Editing a nanobody against a clostridial KH type-2 domain-containing protein

The target was a KH type-2 domain-containing protein from Clostridia, or possibly one domain of it: MDTDNNAPLLLLDNESLAQILVNGDFRFTALTFEEAKAILDMNFDAEVQRCFISKELENVIYDYIGIERREFPYKATREMKIGQDAVAIKLYVTPSGTQPIILGEEGEQAKKIQNVYVYCQHVVRLK

The starting nanobody was: QVQLQESGGGLVQAGGSLRLSCAASGNTVSNYPMGWYRQAPGKEREFVAAIFRNGSPVYADSVKGRFTISRDNAKNTVYLQMNSLKPEDTAVYYCASDFGAYWGQGTQVTVSS

The two are predicted to dock like this:
Amino acid sequence: MDTDNNAPLLLLDNESLAQILVNGDFRFTALTFEEAKAILDMNFDAEVQRCFISKELENVIYDYIGIERREFPYKATREMKIGQDAVAIKLYVTPSGTQPIILGEEGEQAKKIQNVYVYCQHVVRLK
Amino acid sequence: QVQLQESGGGLVQAGGSLRLSCAASGNTVSNYPMGWYRQAPGKEREFVAAIFRNGSPVYADSVKGRFTISRDNAKNTVYLQMNSLKPEDTAVYYCASDFGAYWGQGTQVTVSS
């Protein structure tokens, strides 16, 4: 049993989320940008761990979602512990002139930024 | 299955205080994020506050400094202490688990001027 009540909140992108979803049962709940901002602006101190390396995605998180916190310590992550939660920021990028494919609702939870759509989710590992 | 029951709503004058309670069954409030949302007539439901497994709270900007979320693990209950209430805080307040995976029925808070 990998339960850890003090496990950090993970900050995930498409790729890091895909690596985590290989095993286990997970629950996803859509987040508005205001909810994602509130979660990511809170001062967890070293309790939010960024699981991706992408300056472009960091800039989206900082500037487009509008969060004020600018530093999330990086740690490569292969799994979530049972009961651990995360914020997943999903980007959908299309070639110029091609309509993006969006799997979630467009609007408050998913917004278009020129050839990129941003979609935020809260994720919990259940099993 | 998870069930959430809010209580503590009512009518209060501006500047007053009120404490909401959310009794949970079917989950353990210390194992998942628990939170509060509110919905005023004709408006979309909005996030108010949440408390994470480790006890860390988060607040919407509109309530920061005035509202406090807490929990009592022995009673499996989450609280929202609302101070310095304003008429714009008038809404139905909902308890939620995991940012909306499960919802309570809501409790009315009315703040008169």
């Amino acid at each position: 049993m990998d339960t850890d009540n003090n496990a950090p909140l993970l900050l995930l992108d498409n790729e890091s989320l895909a690596q985590i979803l290989v095993n286990g049962d997970f629950r996803f709940t859509a987040l508005t940008f205001e909810e994602a901002k509130a979660i990511l602006d809170m001062n967890f101190d070293a309790e939010v761990q960024r699981c991706f390396i992408s300056k472009e995605l960091e800039n989206v998180i900082y500037d487009y979602i509008g969060i004020e916190r600018r530093e999330f310590p990086y740690k490569a992550t292969r799994e979530m512990k049972i009961g651990q939660d995360a914020v997943a920021i999903k980007l959908y990028v299309t070639p110029s002139g091609t309509q993006p494919i969006i799997l979630g609702e467009e609007g408050e939870q998913a917004k278009k930024i020129q050839n990129v759509y941003v979609y935020c989710q809260h994720v919990v590992r259940l099993k | 299955q998870v069930q959430l029951q809010e209580s503590g709503g009512g009518l209060v004058q501006a500047g007053g205080s009120l404490r909401l309670s959310c009794a949970a069954s079917g989950n353990t409030v210390s194992n998942y994020p628990m939170g509060w949302y509110r919905q005023a007539p004709g408006k979309e439901r909005e996030f108010v506050a949440a408390i994470f497994r480790n006890g860390s709270p988060v607040y919407a900007d509109s309530v920061k400094g005035r509202f406090t979320i807490s929990r009592d693990n022995a009673k499996n209950t989450v609280y929202l202490q609302m101070n310095s209430l304003k008429p714009e805080d008038t809404a139905v307040y909902y308890c939620a688990s995991d940012f909306g995976a499960y919802w309570g029925q809501g409790t009315q808070v009315t703040v008169s001027s």

Numbering runs sequentially along each chain, not by an antibody scheme. All structures and binding effects here were computed, and it would take experiments to confirm them.

The site combined a target helix carrying E35, A38, I39 and M42 with strands carrying R27, D85 and H122. The nanobody's CDR2 and framework residues Y37 and F47 lay against the helix, while CDR3 reached across to the strands. Each variant was made from the parent sequence, meaning the best design up to that point, and every edit was in the nanobody.

The first variant was Y59F+F99W. Y59 had grazed target A38, while F99 nestled among target L31, I39 and H122. Predicted binding weakened sharply, leaving no reliable pose. Tryptophan may have been too large for that hydrophobic patch, though either edit could have been responsible.

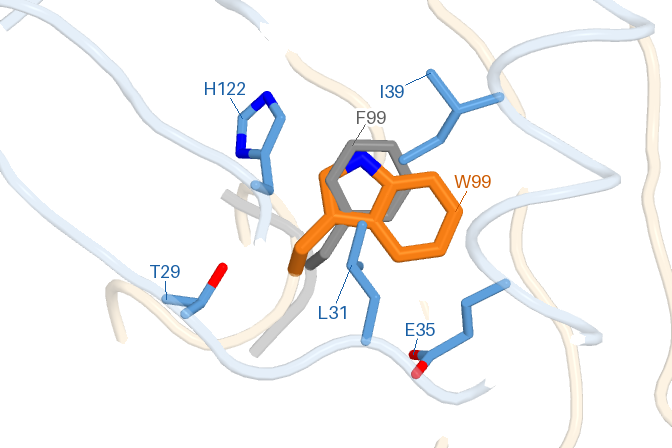
F99W beside target L31, I39 and H122, with the old side chain gray, the new one orange and target residues blue. Each close-up shows one of several predicted models, with close polar atoms joined by dashes; a bond that most other predictions lack is treated as absent in the text.

V58Y+D98Q changed a valine resting on target A38 and M42 and an aspartate salt-bridged to target R27. This variant was modelled as a far worse binder than the parent, with no dependable placement. Losing the charge pair and crowding the helix were both plausible causes.

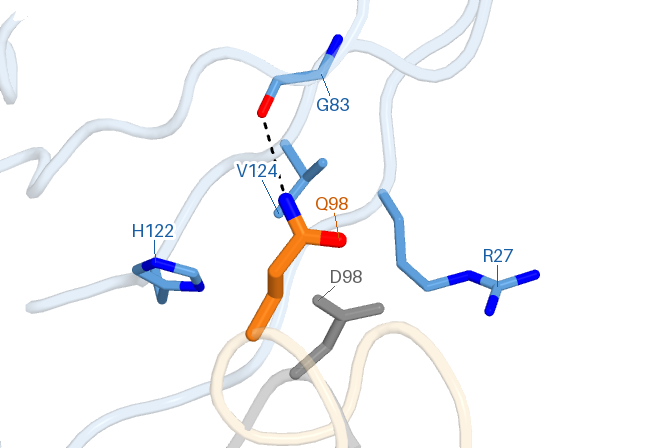
D98Q with target R27, H122 and V124.

R53H replaced a CDR2 arginine that hydrogen-bonded to the target backbone at D4 and G83. On its own, the edit was predicted to disfavor binding strongly, and its contacts could not be assigned. A short, rigid ring may have fitted poorly where a flexible chain had lain.

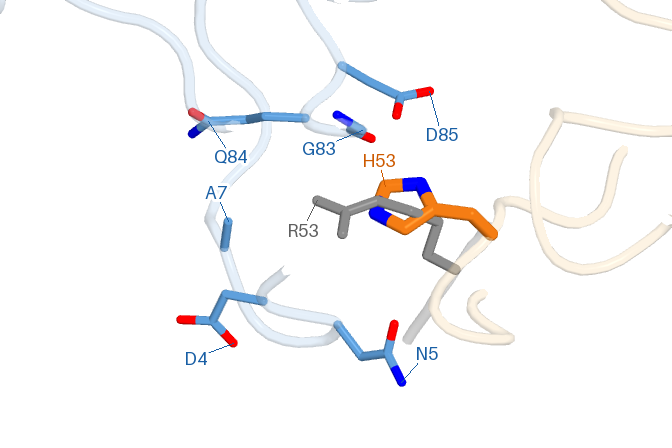
R53H near target D4, G83 and D85.

Y59P altered the CDR2 tyrosine at the edge of target A38. Computed binding fell steeply, and no clear pose emerged. So marginal a contact hardly explained this; proline, which restricts the backbone and lacks an amide hydrogen, may have distorted the nanobody itself.

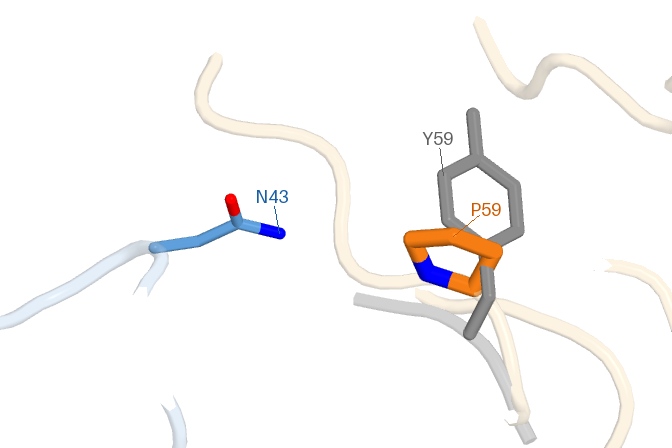
Y59P with target N43.

In P57T+V58F, the CDR2 proline had only brushed target M42, while the valine sat on target A38 and M42. The variant was predicted to bind far less well than the parent and could not be placed reliably. An oversized ring at 58 or a loosened loop could have accounted for it.

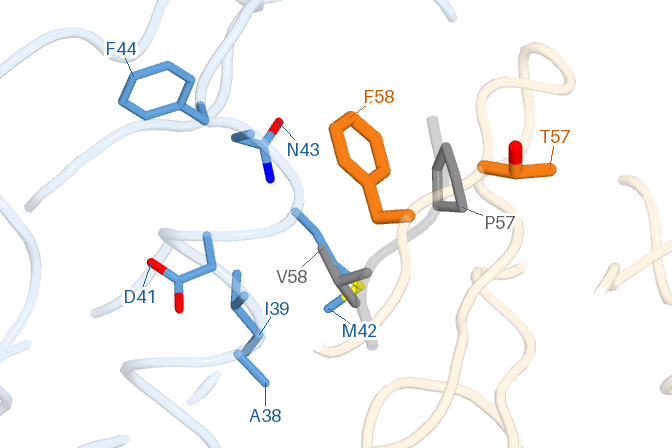
P57T+V58F by target A38, I39 and M42.

G100L+Y102R changed CDR3 residues that lightly touched target T29 and R27, respectively. Together, the edits weighed heavily against predicted binding, and the pose was uncertain. Leucine may have strained a turn that needed glycine, or the new arginine may have been repelled by target R27.

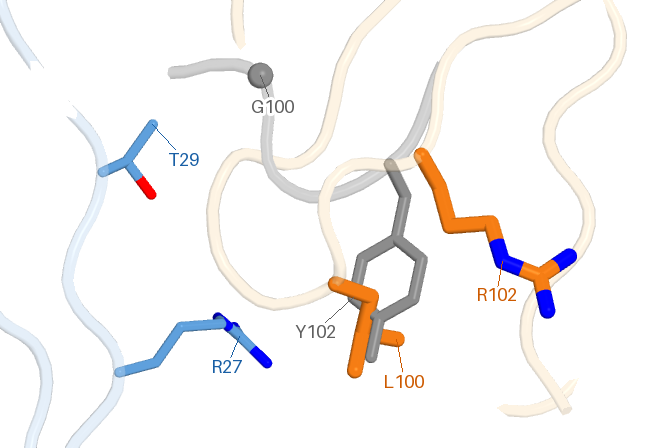
G100L+Y102R laid onto the parent's pose, with target R27 and T29.

R53Y returned to the arginine that met the target backbone at D4 and G83. Modelled binding dropped greatly, with no trustworthy contacts to inspect. As with histidine, a ring seemed hard to accommodate here.

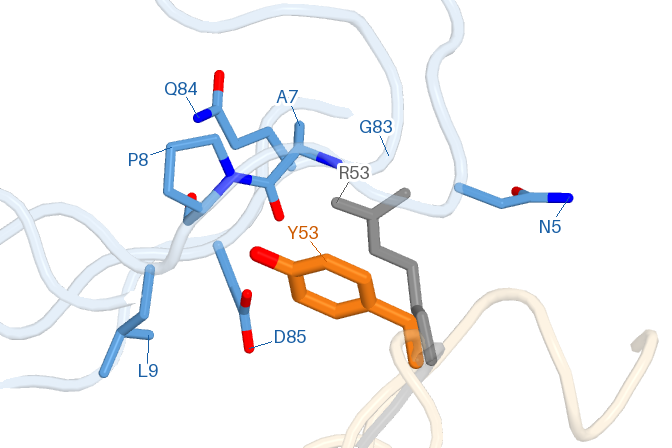
R53Y laid onto the parent's pose, near target N5, G83 and D85.

N31D+R53G removed that same arginine side chain and changed a CDR1 asparagine with no persistent target contact. The variant was predicted to bind about as well as the parent, which was retained. G53 skimmed target N5, while nanobody N54 gained contact with N5 and nanobody V58 with target I39. Arginine therefore seemed dispensable, at least alongside N31D, suggesting that the rings had suffered more from their shape than from lost hydrogen bonds.

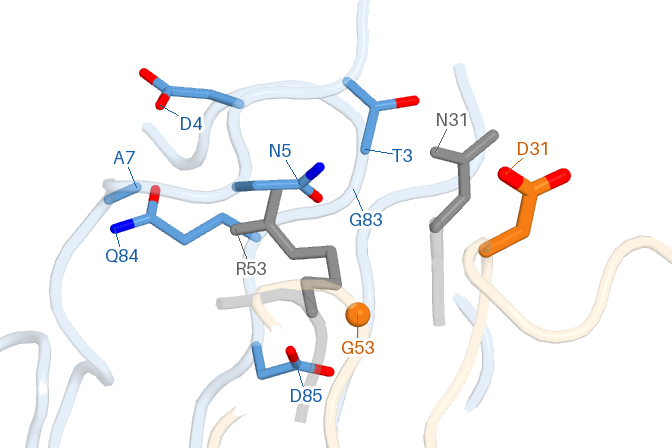
N31D+R53G with target D4, N5 and G83.

F99V+A101S changed the phenylalanine among target L31, I39 and H122 and a CDR3 alanine lying against target R27. The pair appeared strongly unfavorable in the prediction and gave no settled pose. Valine probably could not fill the ring's space, although the serine's share was unknown.

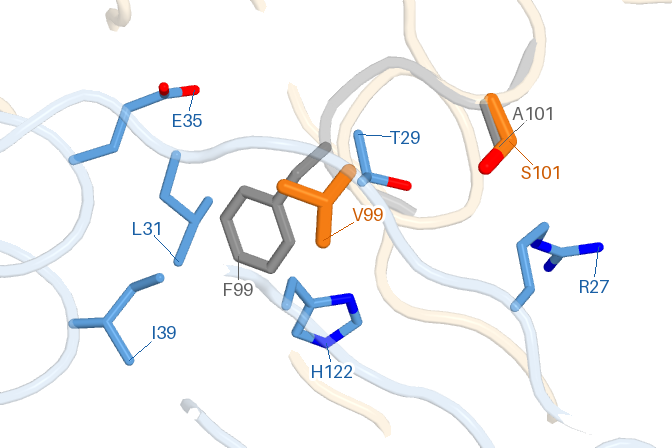
F99V+A101S laid onto the parent's pose, with target R27, L31, I39 and H122.

S56F+V58F enlarged a CDR2 serine touching target F44 and the valine on target A38 and M42. Expected binding shrank drastically, and the complex was poorly defined. Every aromatic tried at 58 had accompanied a large loss, suggesting limited room against the helix, though none was tested alone.

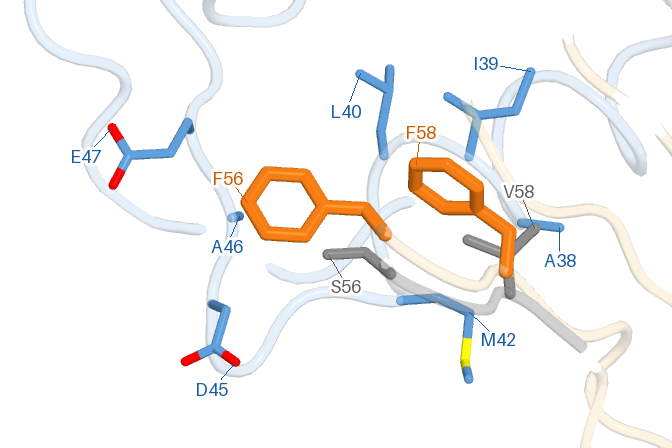
S56F+V58F beside target A38, M42 and A46.

F99D+A101V again replaced the ring on target L31, I39 and H122 and the alanine on target R27. This was a much worse predicted binder than the parent, without a credible pose. Burying a carboxylate among hydrophobic side chains would be costly, and the bulkier valine may have contributed.

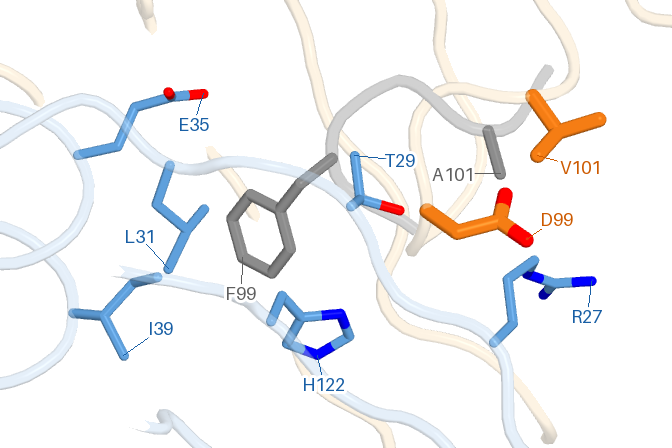
F99D+A101V laid onto the parent's pose, near target R27, L31, I39 and H122.

V58I+Y102F added a carbon to the valine on target A38 and M42 and removed the hydroxyl from the tyrosine grazing target R27. Together, the edits were predicted to favor binding, and the variant became the parent sequence. I58 kept the valine's contacts and reached target I39, and F102 settled against target R27, although nanobody S56 left target F44. Closer packing at either edited position could have explained the gain.

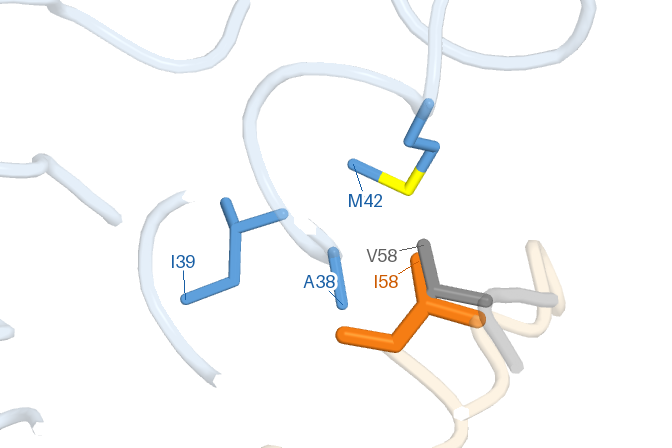
V58I with target A38, I39 and M42.

S56R+I58V changed a serine now only skirting target M42, D45 and A46, and shortened the isoleucine spanning target A38, I39 and M42. Predicted binding declined. R56 hydrogen-bonded to the backbone of target N43 and leaned on target F44, but V58 held only target A38, and nanobody F52 lost target M42. The new contacts apparently did not repay the thinner packing on the helix.

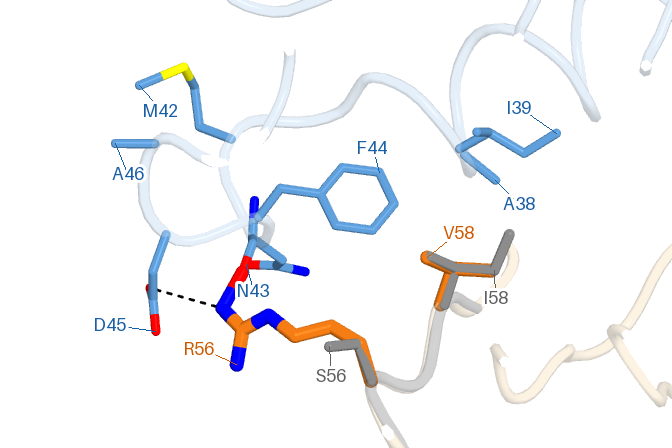
S56R+I58V near target A38, M42, N43 and F44.

I58V alone trimmed the same isoleucine on target A38, I39 and M42. The variant was computed to be a far worse binder than the parent, with no reliable pose. Because it differed from the start only by Y102F, isoleucine had probably supplied the earlier gain by covering the helix more fully.

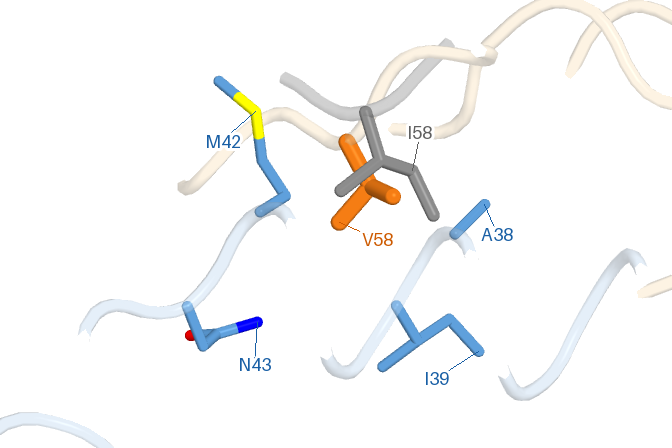
I58V beside target A38, I39 and M42.

P33V replaced a CDR1 proline resting on target H122. By itself, the edit favored modelled binding, and it was carried forward with I58 and F102. V33 only brushed target D85 and H122, but nanobody D98 now lay against H122; meanwhile nanobody Y32 and F102 lost their packing on target L126 and R27, respectively. These contacts did not clearly explain the gain, though removing proline may have let the loops resettle.

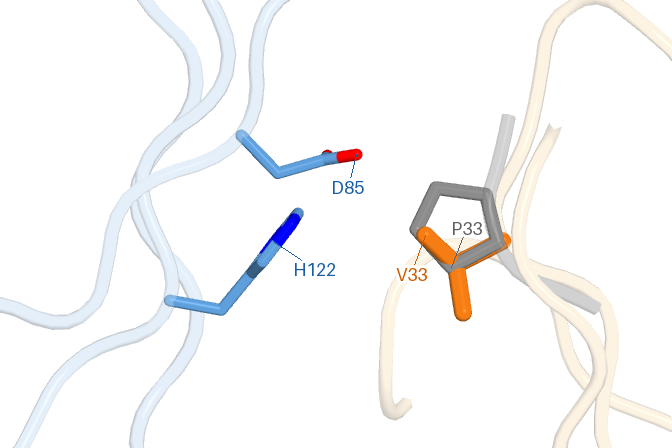
P33V with target D85 and H122.

F52Y+I58V added a hydroxyl to the CDR2 ring lying on target I39, M42 and D85, and again shortened the isoleucine on target A38, I39 and M42. Predicted binding grew stronger, and both edits were kept. Y52 retained the ring's contacts, reached target N43 and hydrogen-bonded to target D85, while V58 gave up target I39. Nanobody F47 shifted from target E35 to E34, nanobody A50 and F99 picked up target M42 and E35, respectively, and nanobody D98 lost its backbone hydrogen bond to target T29. Since I58V had been unfavorable before, the tyrosine was the likelier source of the gain, although it was never tested alone and V33 was now present too.

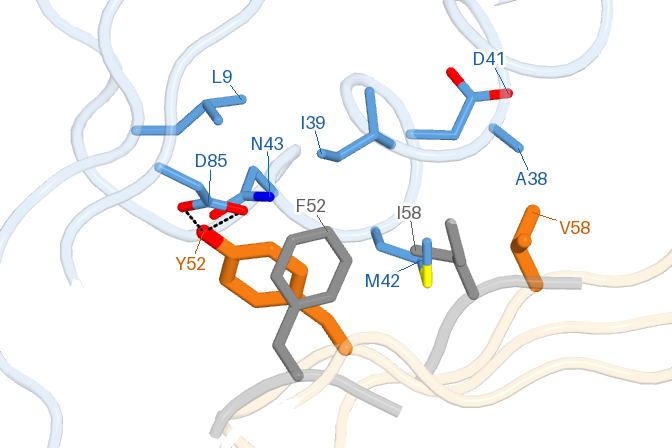
F52Y+I58V among target A38, I39, M42, N43 and D85.

That variant was the best overall, with a confidently modelled interface and far better predicted binding than the start. Its net edits were P33V+F52Y+Y102F, giving: QVQLQESGGGLVQAGGSLRLSCAASGNTVSNYVMGWYRQAPGKEREFVAAIYRNGSPVYADSVKGRFTISRDNAKNTVYLQMNSLKPEDTAVYYCASDFGAFWGQGTQVTVSS

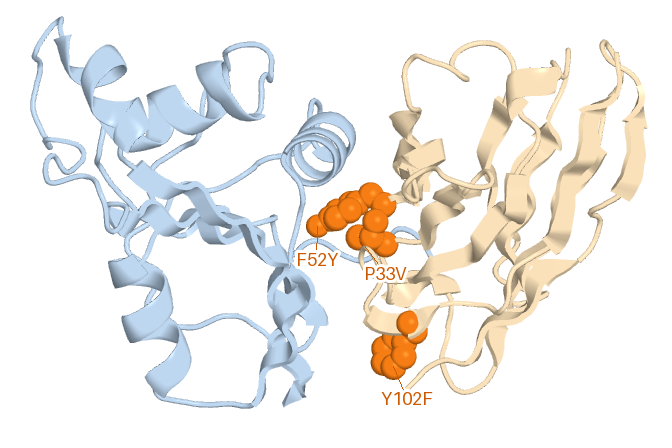
The whole final complex, with the target pale blue, the nanobody pale orange and side chains that differ from the start as orange spheres.

Against this target, the predictions favored closely fitted hydrophobic packing on the helix, flanked by polar partners for the charged residues. In the best design, nanobody F99 covered target L31, I39 and H122, and nanobody Y52 lay on target I39 and M42 while hydrogen-bonding to D85. Nanobody D98 and R53 formed salt bridges with target R27 and D85, respectively, and framework Y37 and F47 engaged target E35, E34 and A38. Nanobody position 58 suited a branched aliphatic residue, with isoleucine preferred alongside F52 and P33, and valine sufficient alongside Y52 and V33. At 33, valine was favored over proline.

The predictions argued against rings at nanobody position 53 and proline at 59. With less certainty, because those edits came in pairs, they also argued against aromatics at 58, replacing F99, neutralizing D98, and combining bulk at 100 with a positive charge at 102.